Student: A glutamate sits on a strand of this site, with valines, a proline and arginines on other strands. The target is the zebrafish UPF0538 protein C2orf76 homolog: MMCDRAVLTVRLVRSFEHRNFKPLVFKDVNLDQTVDEFISFVKQDISVRAGLPPPFRKFDYDTLKIIHQAHGAKTNELVMSLEDDEKLILREGCRLRACGVANETELAFFKMTDYIKFKADPHSEW

The starting design is a 63-residue helical minibinder: SEIIQRIYDTFDYYWMEALRGGSSEELYRAFLRLKRELIEAGDYEALIKLLEIFYEYWEDLNQ

In silico complex, binder last:
């Protein structure tokens, strides 16, 4: 029986600068699987998902980070905080639940090298 | 659709309250309530729309 499985939302980040985002919903996610197992599952789903534009389908996402607005935090943290990487980036070998992932959690899925570049000179298209 | 219109109406209301009161907390809580409701209902197409619409309102407040 799978009634305790989670529903997670995953925001594909094709570009931070241009806000090229695409949300996906994953239902019946086992939170006791590892981060590596979930990443592999998401990448396989993306490769065969009808309706996902080719630029999002072909991109080499490699990193998951929790999108979370802390209660009382500054308002810009919902766009994906550039802080707290040690806490919010899901670590290899960790299980989703142990990394802080729960039902209804929203995750960003992106390429780490793009994230590092964006953090060095952050700006948004307005 | 009724759910999409309800999303906009709810966010318009709390967005205006945030502008008057200077706090985005109630808008965020409204978003979380709608997200839970749509997940429980299994309406994942509406859930995708909710996510897209909410971030437009949130970005507007943070300009």
């Amino acid at each position: 029986m799978m009634c305790d499985r989670a529903v997670l939302t995953v925001r594909l980040v094709r570009s931070f600068e241009h806000r090229n985002f695409k949300p996906l919903v994953f239902k019946d996610v086992n939170l006791d699987q590892t981060v590596d197992e979930f990443i592999s599952f998401v990448k396989q789903d993306i490769s065969v998902r009808a309706g996902l534009p080719p630029p999002f389908r072909k991109f080499d996402y490699d990193t998951l980070k929790i999108i979370h607005q802390a209660h009382g935090a500054k308002t810009n943290e919902l766009v994906m905080s550039l802080e707290d990487d040690e806490k919010l980036i899901l670590r290899e070998g960790c299980r989703l639940r142990a990394c802080g992932v729960a039902n209804e959690t929203e995750l960003a899925f992106f390429k780490m090298t793009d994230y590092i570049k964006f953090k060095a000179d952050p700006h948004s298209e307005w | 659709s009724e759910i999409i219109q309800r999303i906009y109406d709810t966010f318009d209301y709390y967005w205006m309250e945030a502008l008057r009161g200077g706090s985005s907390e109630e808008l965020y809580r409204a978003f979380l309530r709608l997200k839970r409701e749509l997940i429980e209902a299994g309406d994942y197409e509406a859930l995708i729309k909710l996510l897209e619409i909410f971030y437009e309102y949130w970005e507007d407040l943070n300009q």

Tutor: The structures are modeled, so every effect on binding is a prediction too, with nothing measured. Each trial mutates the reference, our best binder so far. Initially that is the starting design, which has no reliable placement on the target.

Student: What comes of Phe31→Tyr/Ile48→Gln/Leu51→Ala/Glu59→Asp?

Tutor: This set is expected to help greatly and becomes the reference. On helix 2, Tyr31 packs and hydrogen-bonds with that target glutamate, Glu106. On helix 3, Gln48 hydrogen-bonds to the backbone of target Pro23 and Val25, Ala51 rests against that proline, and Asp59 forms salt bridges with target Arg11 and Arg19. Matched polar groups and a smaller residue at 51 plausibly seat the helices, though no mutation can take sole credit.

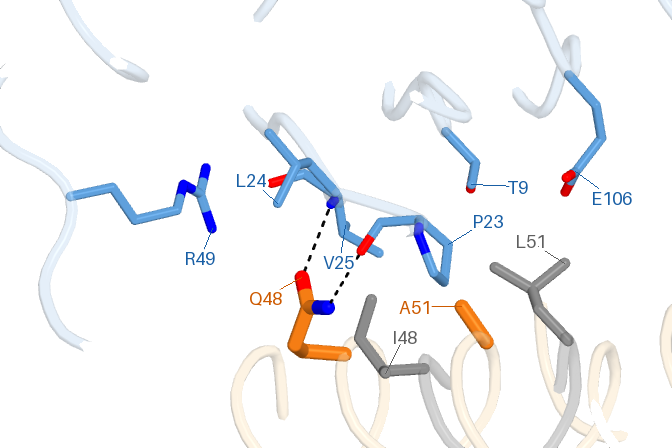
Ile48→Gln/Leu51→Ala near target Pro23 and Val25, with old side chains gray, new ones orange and target residues blue. The close-ups each come from a single predicted structure, whose polar contacts are dashed; the text goes by what most predictions agree on, which may be fewer bonds.

Student: And Gly22→Ala/Glu25→Tyr/Tyr44→Phe?

Tutor: Little change is expected, so the reference stays. Phe44 lies against target Lys27 as the tyrosine does, suggesting the hydroxyl is dispensable. Tyr25 reaches target Thr75, while position 22 remains out of contact.

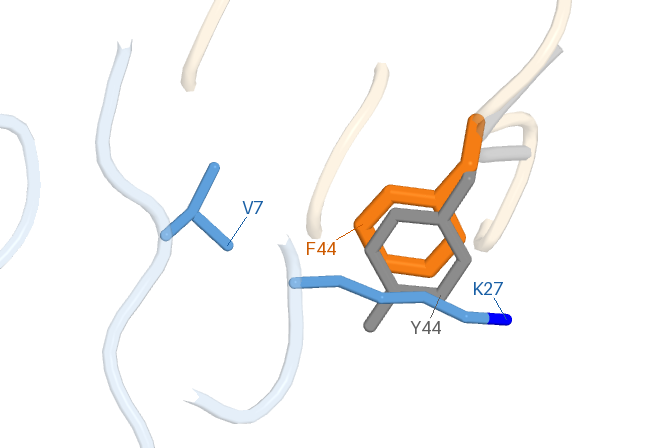
Tyr44→Phe beside target Val7 and Lys27.

Student: What about Asp59→Gln alone?

Tutor: It is expected to hurt. Glutamine hydrogen-bonds to the backbone of target Arg19, but the salt bridges to both arginines vanish. A neutral amide apparently cannot replace the negative charge.

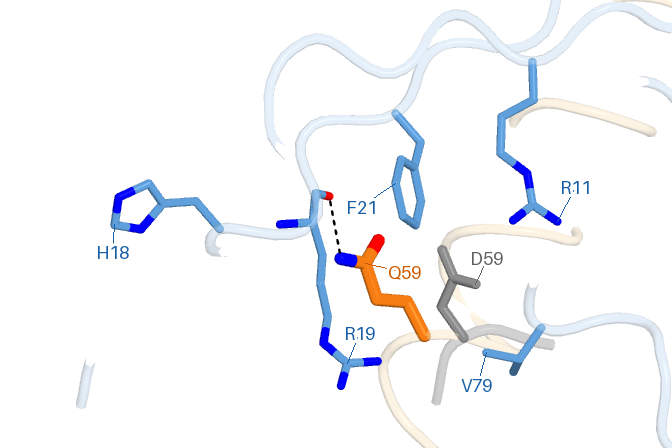
Asp59→Gln near target Arg11, Arg19 and Phe21.

Student: How does Gln48→Leu/Ala51→Ile/Glu52→Leu/Asn62→Gln fare?

Tutor: These are expected to hurt as well. The binder shifts, all three new hydrophobic side chains touch target Pro23, and Gln62 hydrogen-bonds to the backbone of target Gly72 and Lys74. Leu48, however, cannot make glutamine's hydrogen bonds, and the added packing may not repay that loss.

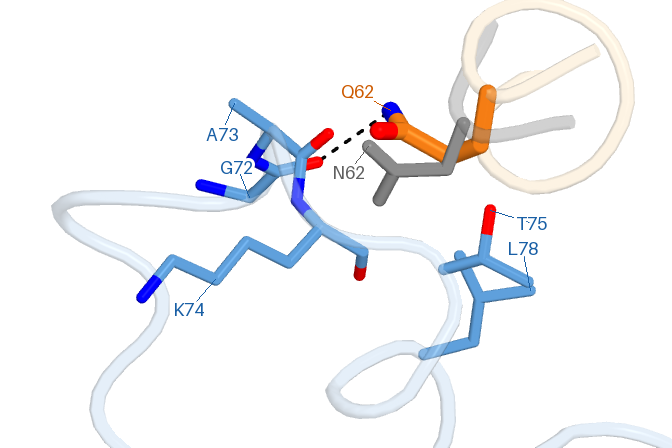
Asn62→Gln near target Gly72, Lys74 and Thr75, with the old binder overlaid on the new pose.

Student: What of Trp15→Tyr/Tyr44→Phe/Glu45→Asp?

Tutor: The trio is expected to help slightly and is carried forward. Phe44 touches target Val7 as well as Lys27, and binder Asp59 gains packing against target Phe21. Positions 15 and 45 make no lasting contact. Since Phe44 also appears in a neutral trial, the cause is uncertain.

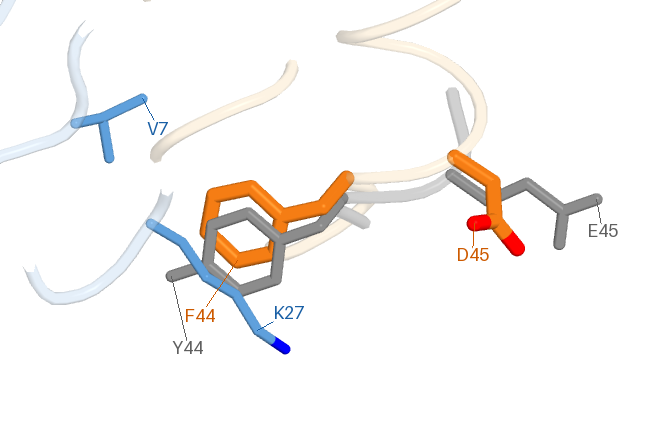
Tyr44→Phe/Glu45→Asp with target Val7 and Lys27.

Student: Suppose we take Tyr31→Phe/Gln48→Ile/Ala51→Leu/Asp59→Glu?

Tutor: Restoring those starting residues is expected to hurt badly, leaving no dependable pose. Phe31 lacks the hydroxyl for target Glu106, and Ile48 lacks the amide for the target backbone. Leucine may crowd target Pro23, and glutamate may fit target Arg11 less well, but the effects cannot be separated.

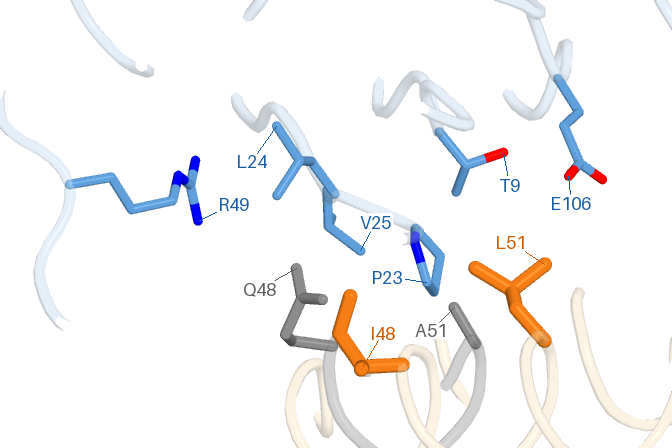
Gln48→Ile/Ala51→Leu near target Pro23, Val25 and Arg49.

Student: And Tyr31→His/Phe44→Leu/Tyr55→Trp?

Tutor: They are expected to hurt severely, and the binder's placement becomes uncertain. In the reference, Tyr31 and Tyr55 both hydrogen-bond to target Glu106, while Phe44 covers target Val7 and Lys27. Shorter histidine and bulkier tryptophan probably cannot reproduce the geometry of the two tyrosines.

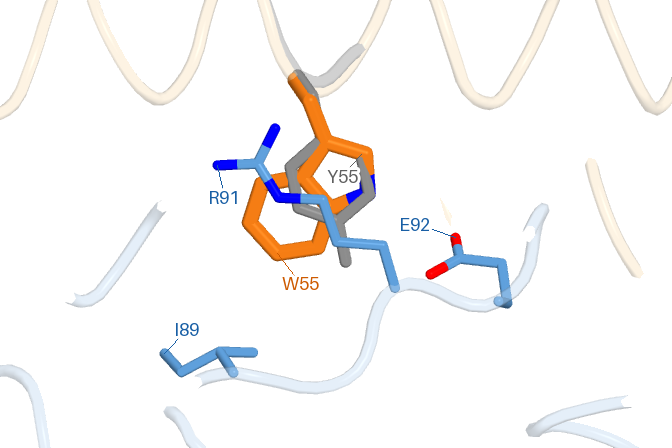
Tyr55→Trp with target Ile89, Arg91 and Glu92, the old binder overlaid on the new pose.

Student: What happens with Glu25→Tyr/Phe44→Ser/Ala51→Asn/Asp59→Tyr?

Tutor: This combination is expected to hurt greatly, and no convincing pose emerges. It removes the charge facing target Arg11 and the ring against target Val7, and puts a polar group where alanine meets target Pro23. Any of those could contribute.

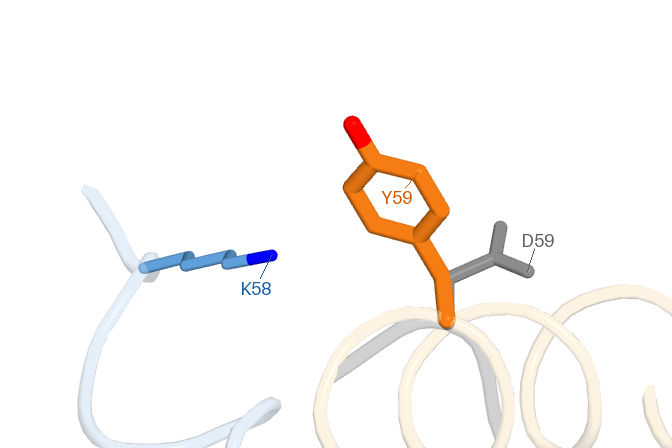
Asp59→Tyr with target Lys58, the old binder overlaid on the new pose.

Student: How about Ser24→His/Ile39→Lys/Gln48→Phe/Asn62→Ile?

Tutor: Expect these to hurt badly, with no trustworthy placement. Phenylalanine cannot supply Gln48's hydrogen bonds, and lysine brings a charge where Ile39 lies against target Val7 and Glu104. Those seem likelier causes than positions 24 and 62, which scarcely engage the target.

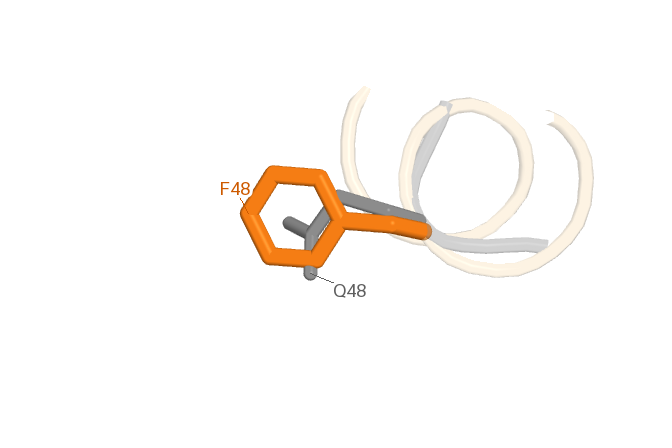
Gln48→Phe, the old binder overlaid on the new pose, with no target residue near enough to draw.

Student: What does Gln5→Arg/Leu19→Lys/Glu26→Asn do?

Tutor: It is expected to help, giving a new reference. None of these positions touches the target steadily before or after, so the contacts do not explain the gain.

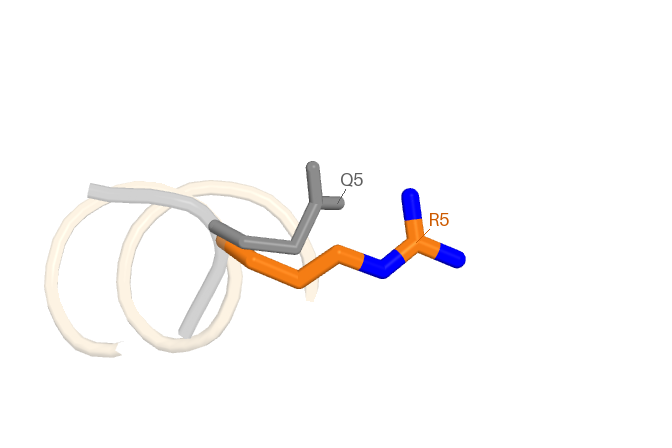
Gln5→Arg, with no target residue near enough to draw.

Student: And Tyr28→Met by itself?

Tutor: That mutation is expected to help slightly and is kept. The pose shifts, and position 28 trades target Thr75 for target Glu77 and Leu78. Binder Tyr31 and Phe54 also reach that leucine, while binder Leu32 meets target His68. Flexible methionine may let these side chains settle around the target's loop.

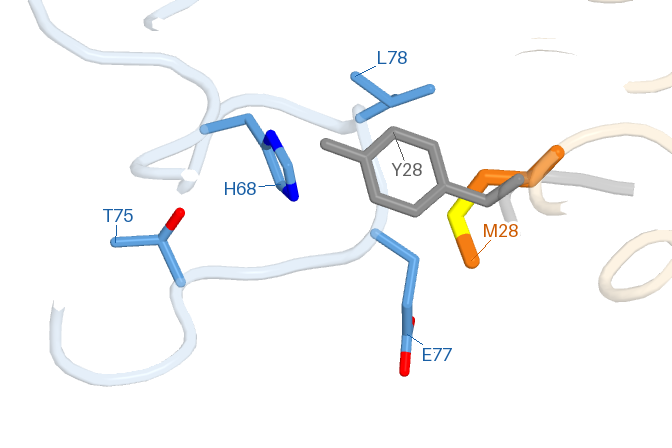
Tyr28→Met among target His68, Thr75, Glu77 and Leu78.

Student: What about Phe11→Leu/Met28→Tyr/Phe44→Tyr?

Tutor: The prediction is essentially unchanged, and the reference stands. Tyr28 gives up target Glu77 but touches target Thr75 and Leu78 and hydrogen-bonds to target His68. Tyr44 keeps phenylalanine's partners, and position 11 has none. Any preference for methionine at 28 therefore looks small.

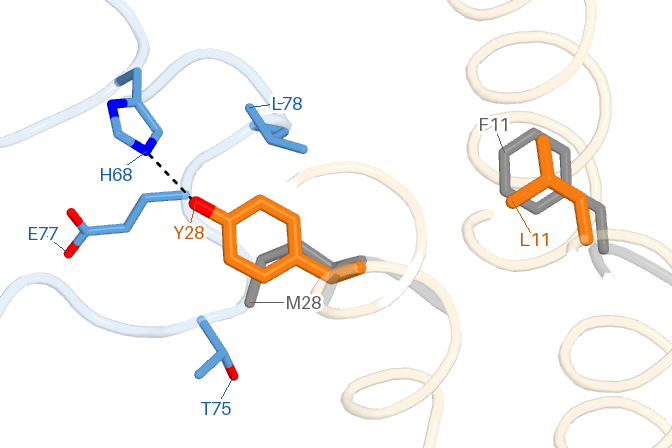
Met28→Tyr/Phe11→Leu with target His68, Thr75 and Leu78.

Student: How does Tyr8→Arg/Ser24→Lys/Leu34→Met compare?

Tutor: It is expected neither to help nor to hurt, and is not kept. Lys24 adds a salt bridge to target Glu125, while positions 8 and 34 stay off the interface. Peripheral charge pairs often yield little because water competes for them, which may apply here.

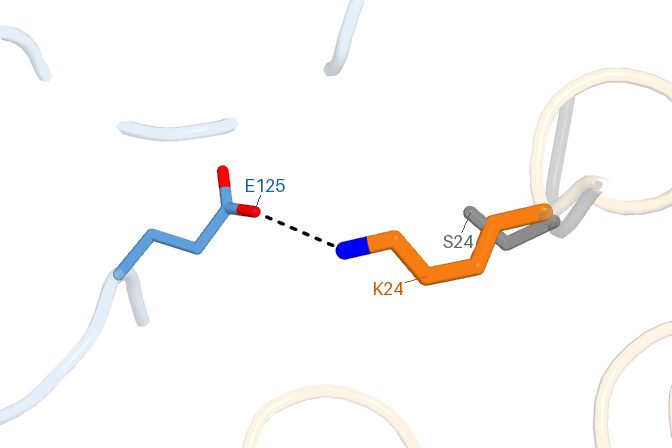
Ser24→Lys beside target Glu125.

Student: And Phe11→Gln/Gly22→Ala/Glu25→Tyr/Arg29→Tyr?

Tutor: No appreciable difference is expected, so the reference holds. None of the old residues has a steady target partner. Tyr25 now packs against target Asn76 and hydrogen-bonds to its backbone, and Tyr29 grazes target Thr75. Extra contacts need not improve a design.

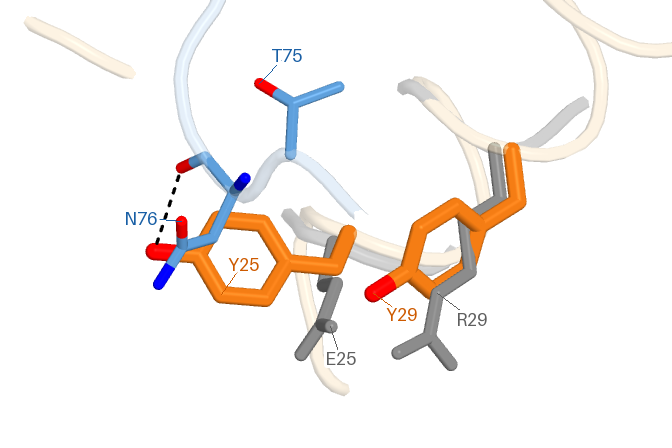
Glu25→Tyr/Arg29→Tyr near target Thr75 and Asn76.

Student: What follows from Met28→Gly/Lys35→Asn/Arg36→Tyr?

Tutor: These are expected to hurt greatly, leaving the pose unresolved. In the reference, Lys35 pairs with target Glu106 and Arg36 with target Glu104. Both positive charges disappear, along with methionine's packing, and glycine may also loosen helix 2.

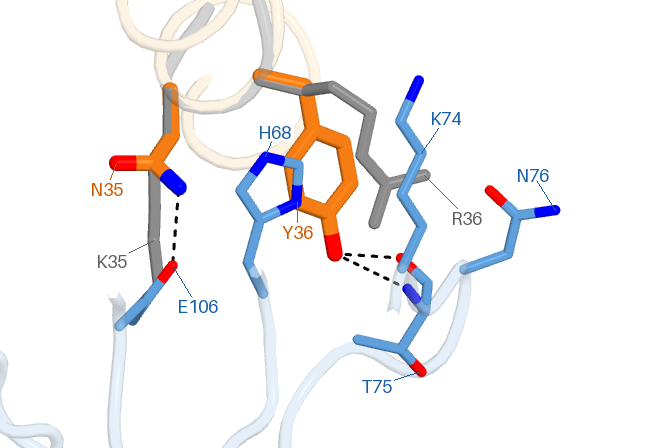
Arg36→Tyr/Lys35→Asn with target His68, Thr75 and Glu106, the old binder overlaid on the new pose.

Student: What of Phe44→Asp/Glu52→Met/Tyr55→Gln?

Tutor: This set is also expected to hurt severely, with no credible pose. Tyr55's ring normally lies against target Arg11 and Pro23 while its hydroxyl reaches target Glu106, a double role glutamine is unlikely to fill. Aspartate probably suits target Val7 poorly, whereas Glu52 has little contact to lose.

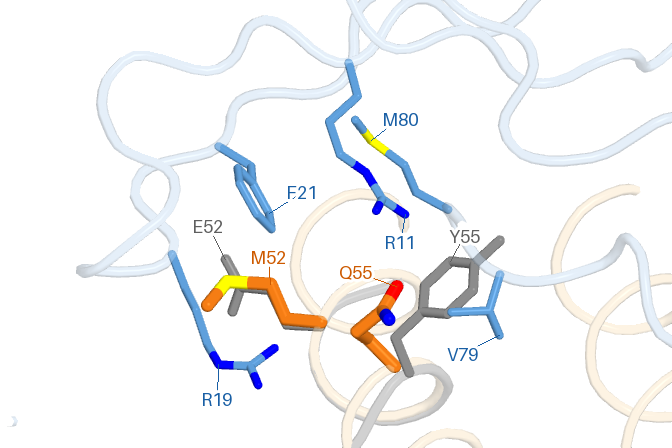
Tyr55→Gln/Glu52→Met with target Arg11, Arg19 and Phe21, the old binder overlaid on the new pose.

Student: And Met28→Val/Lys35→Arg/Leu47→Ile?

Tutor: Together they are expected to hurt. Arg35 keeps lysine's partners, Ile47 still touches target Val25, and Val28 retains target Leu78 while swapping Glu77 for Asn76. Elsewhere, though, binder Asp59 loses its salt bridge to target Arg11, and binder Trp58 its hydrogen bond to the backbone of target Leu78. Modest changes in shape may disturb distant contacts.

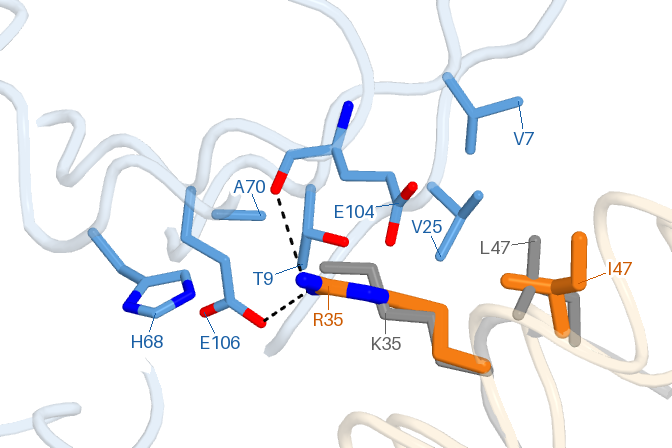
Lys35→Arg/Leu47→Ile near target Val25, Glu104 and Glu106.

Student: Which design comes out best overall?

Tutor: The reference established by Tyr28→Met, predicted to be far better than the start and to have a well-defined interface: SEIIRRIYDTFDYYYMEAKRGGSSENLMRAYLRLKRELIEAGDFDALQKLAEIFYEYWDDLNQ

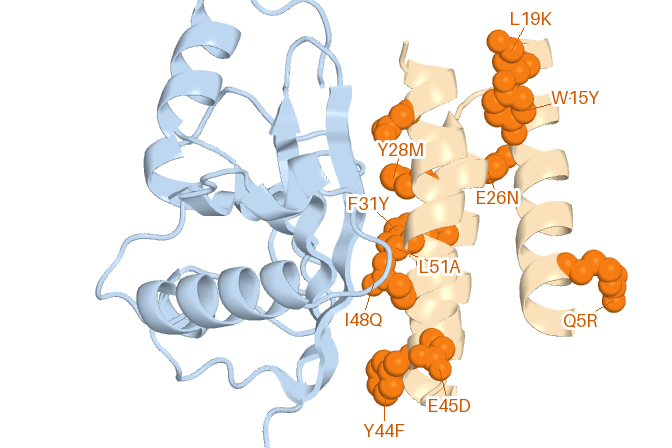
The final complex, with the target pale blue, the binder pale orange and side chains that differ from the start as orange spheres.

Student: So what does this target want from a binder?

Tutor: The predictions favor Tyr31, Tyr55 and Lys35 gathered around target Glu106, with Arg36 pairing with target Glu104. They favor an amide at binder position 48 for the backbone of target Pro23 and Val25, a small alanine at 51 against that proline, and aspartate at 59 for target Arg11.

Nonpolar packing completes the modeled interface. Binder Ile39, Leu47 and an aromatic ring at 44 cover target Val7 and Val25, while binder Met28, Phe54 and Trp58 surround target Leu78.

Only positions 28 and 59 are varied alone, so the other preferences are inferred from grouped mutations and contacts. The predictions argue against removing the central charges, replacing the paired tyrosines or trading Gln48 for a hydrophobic residue, and they show little reward for extra contacts at the rim.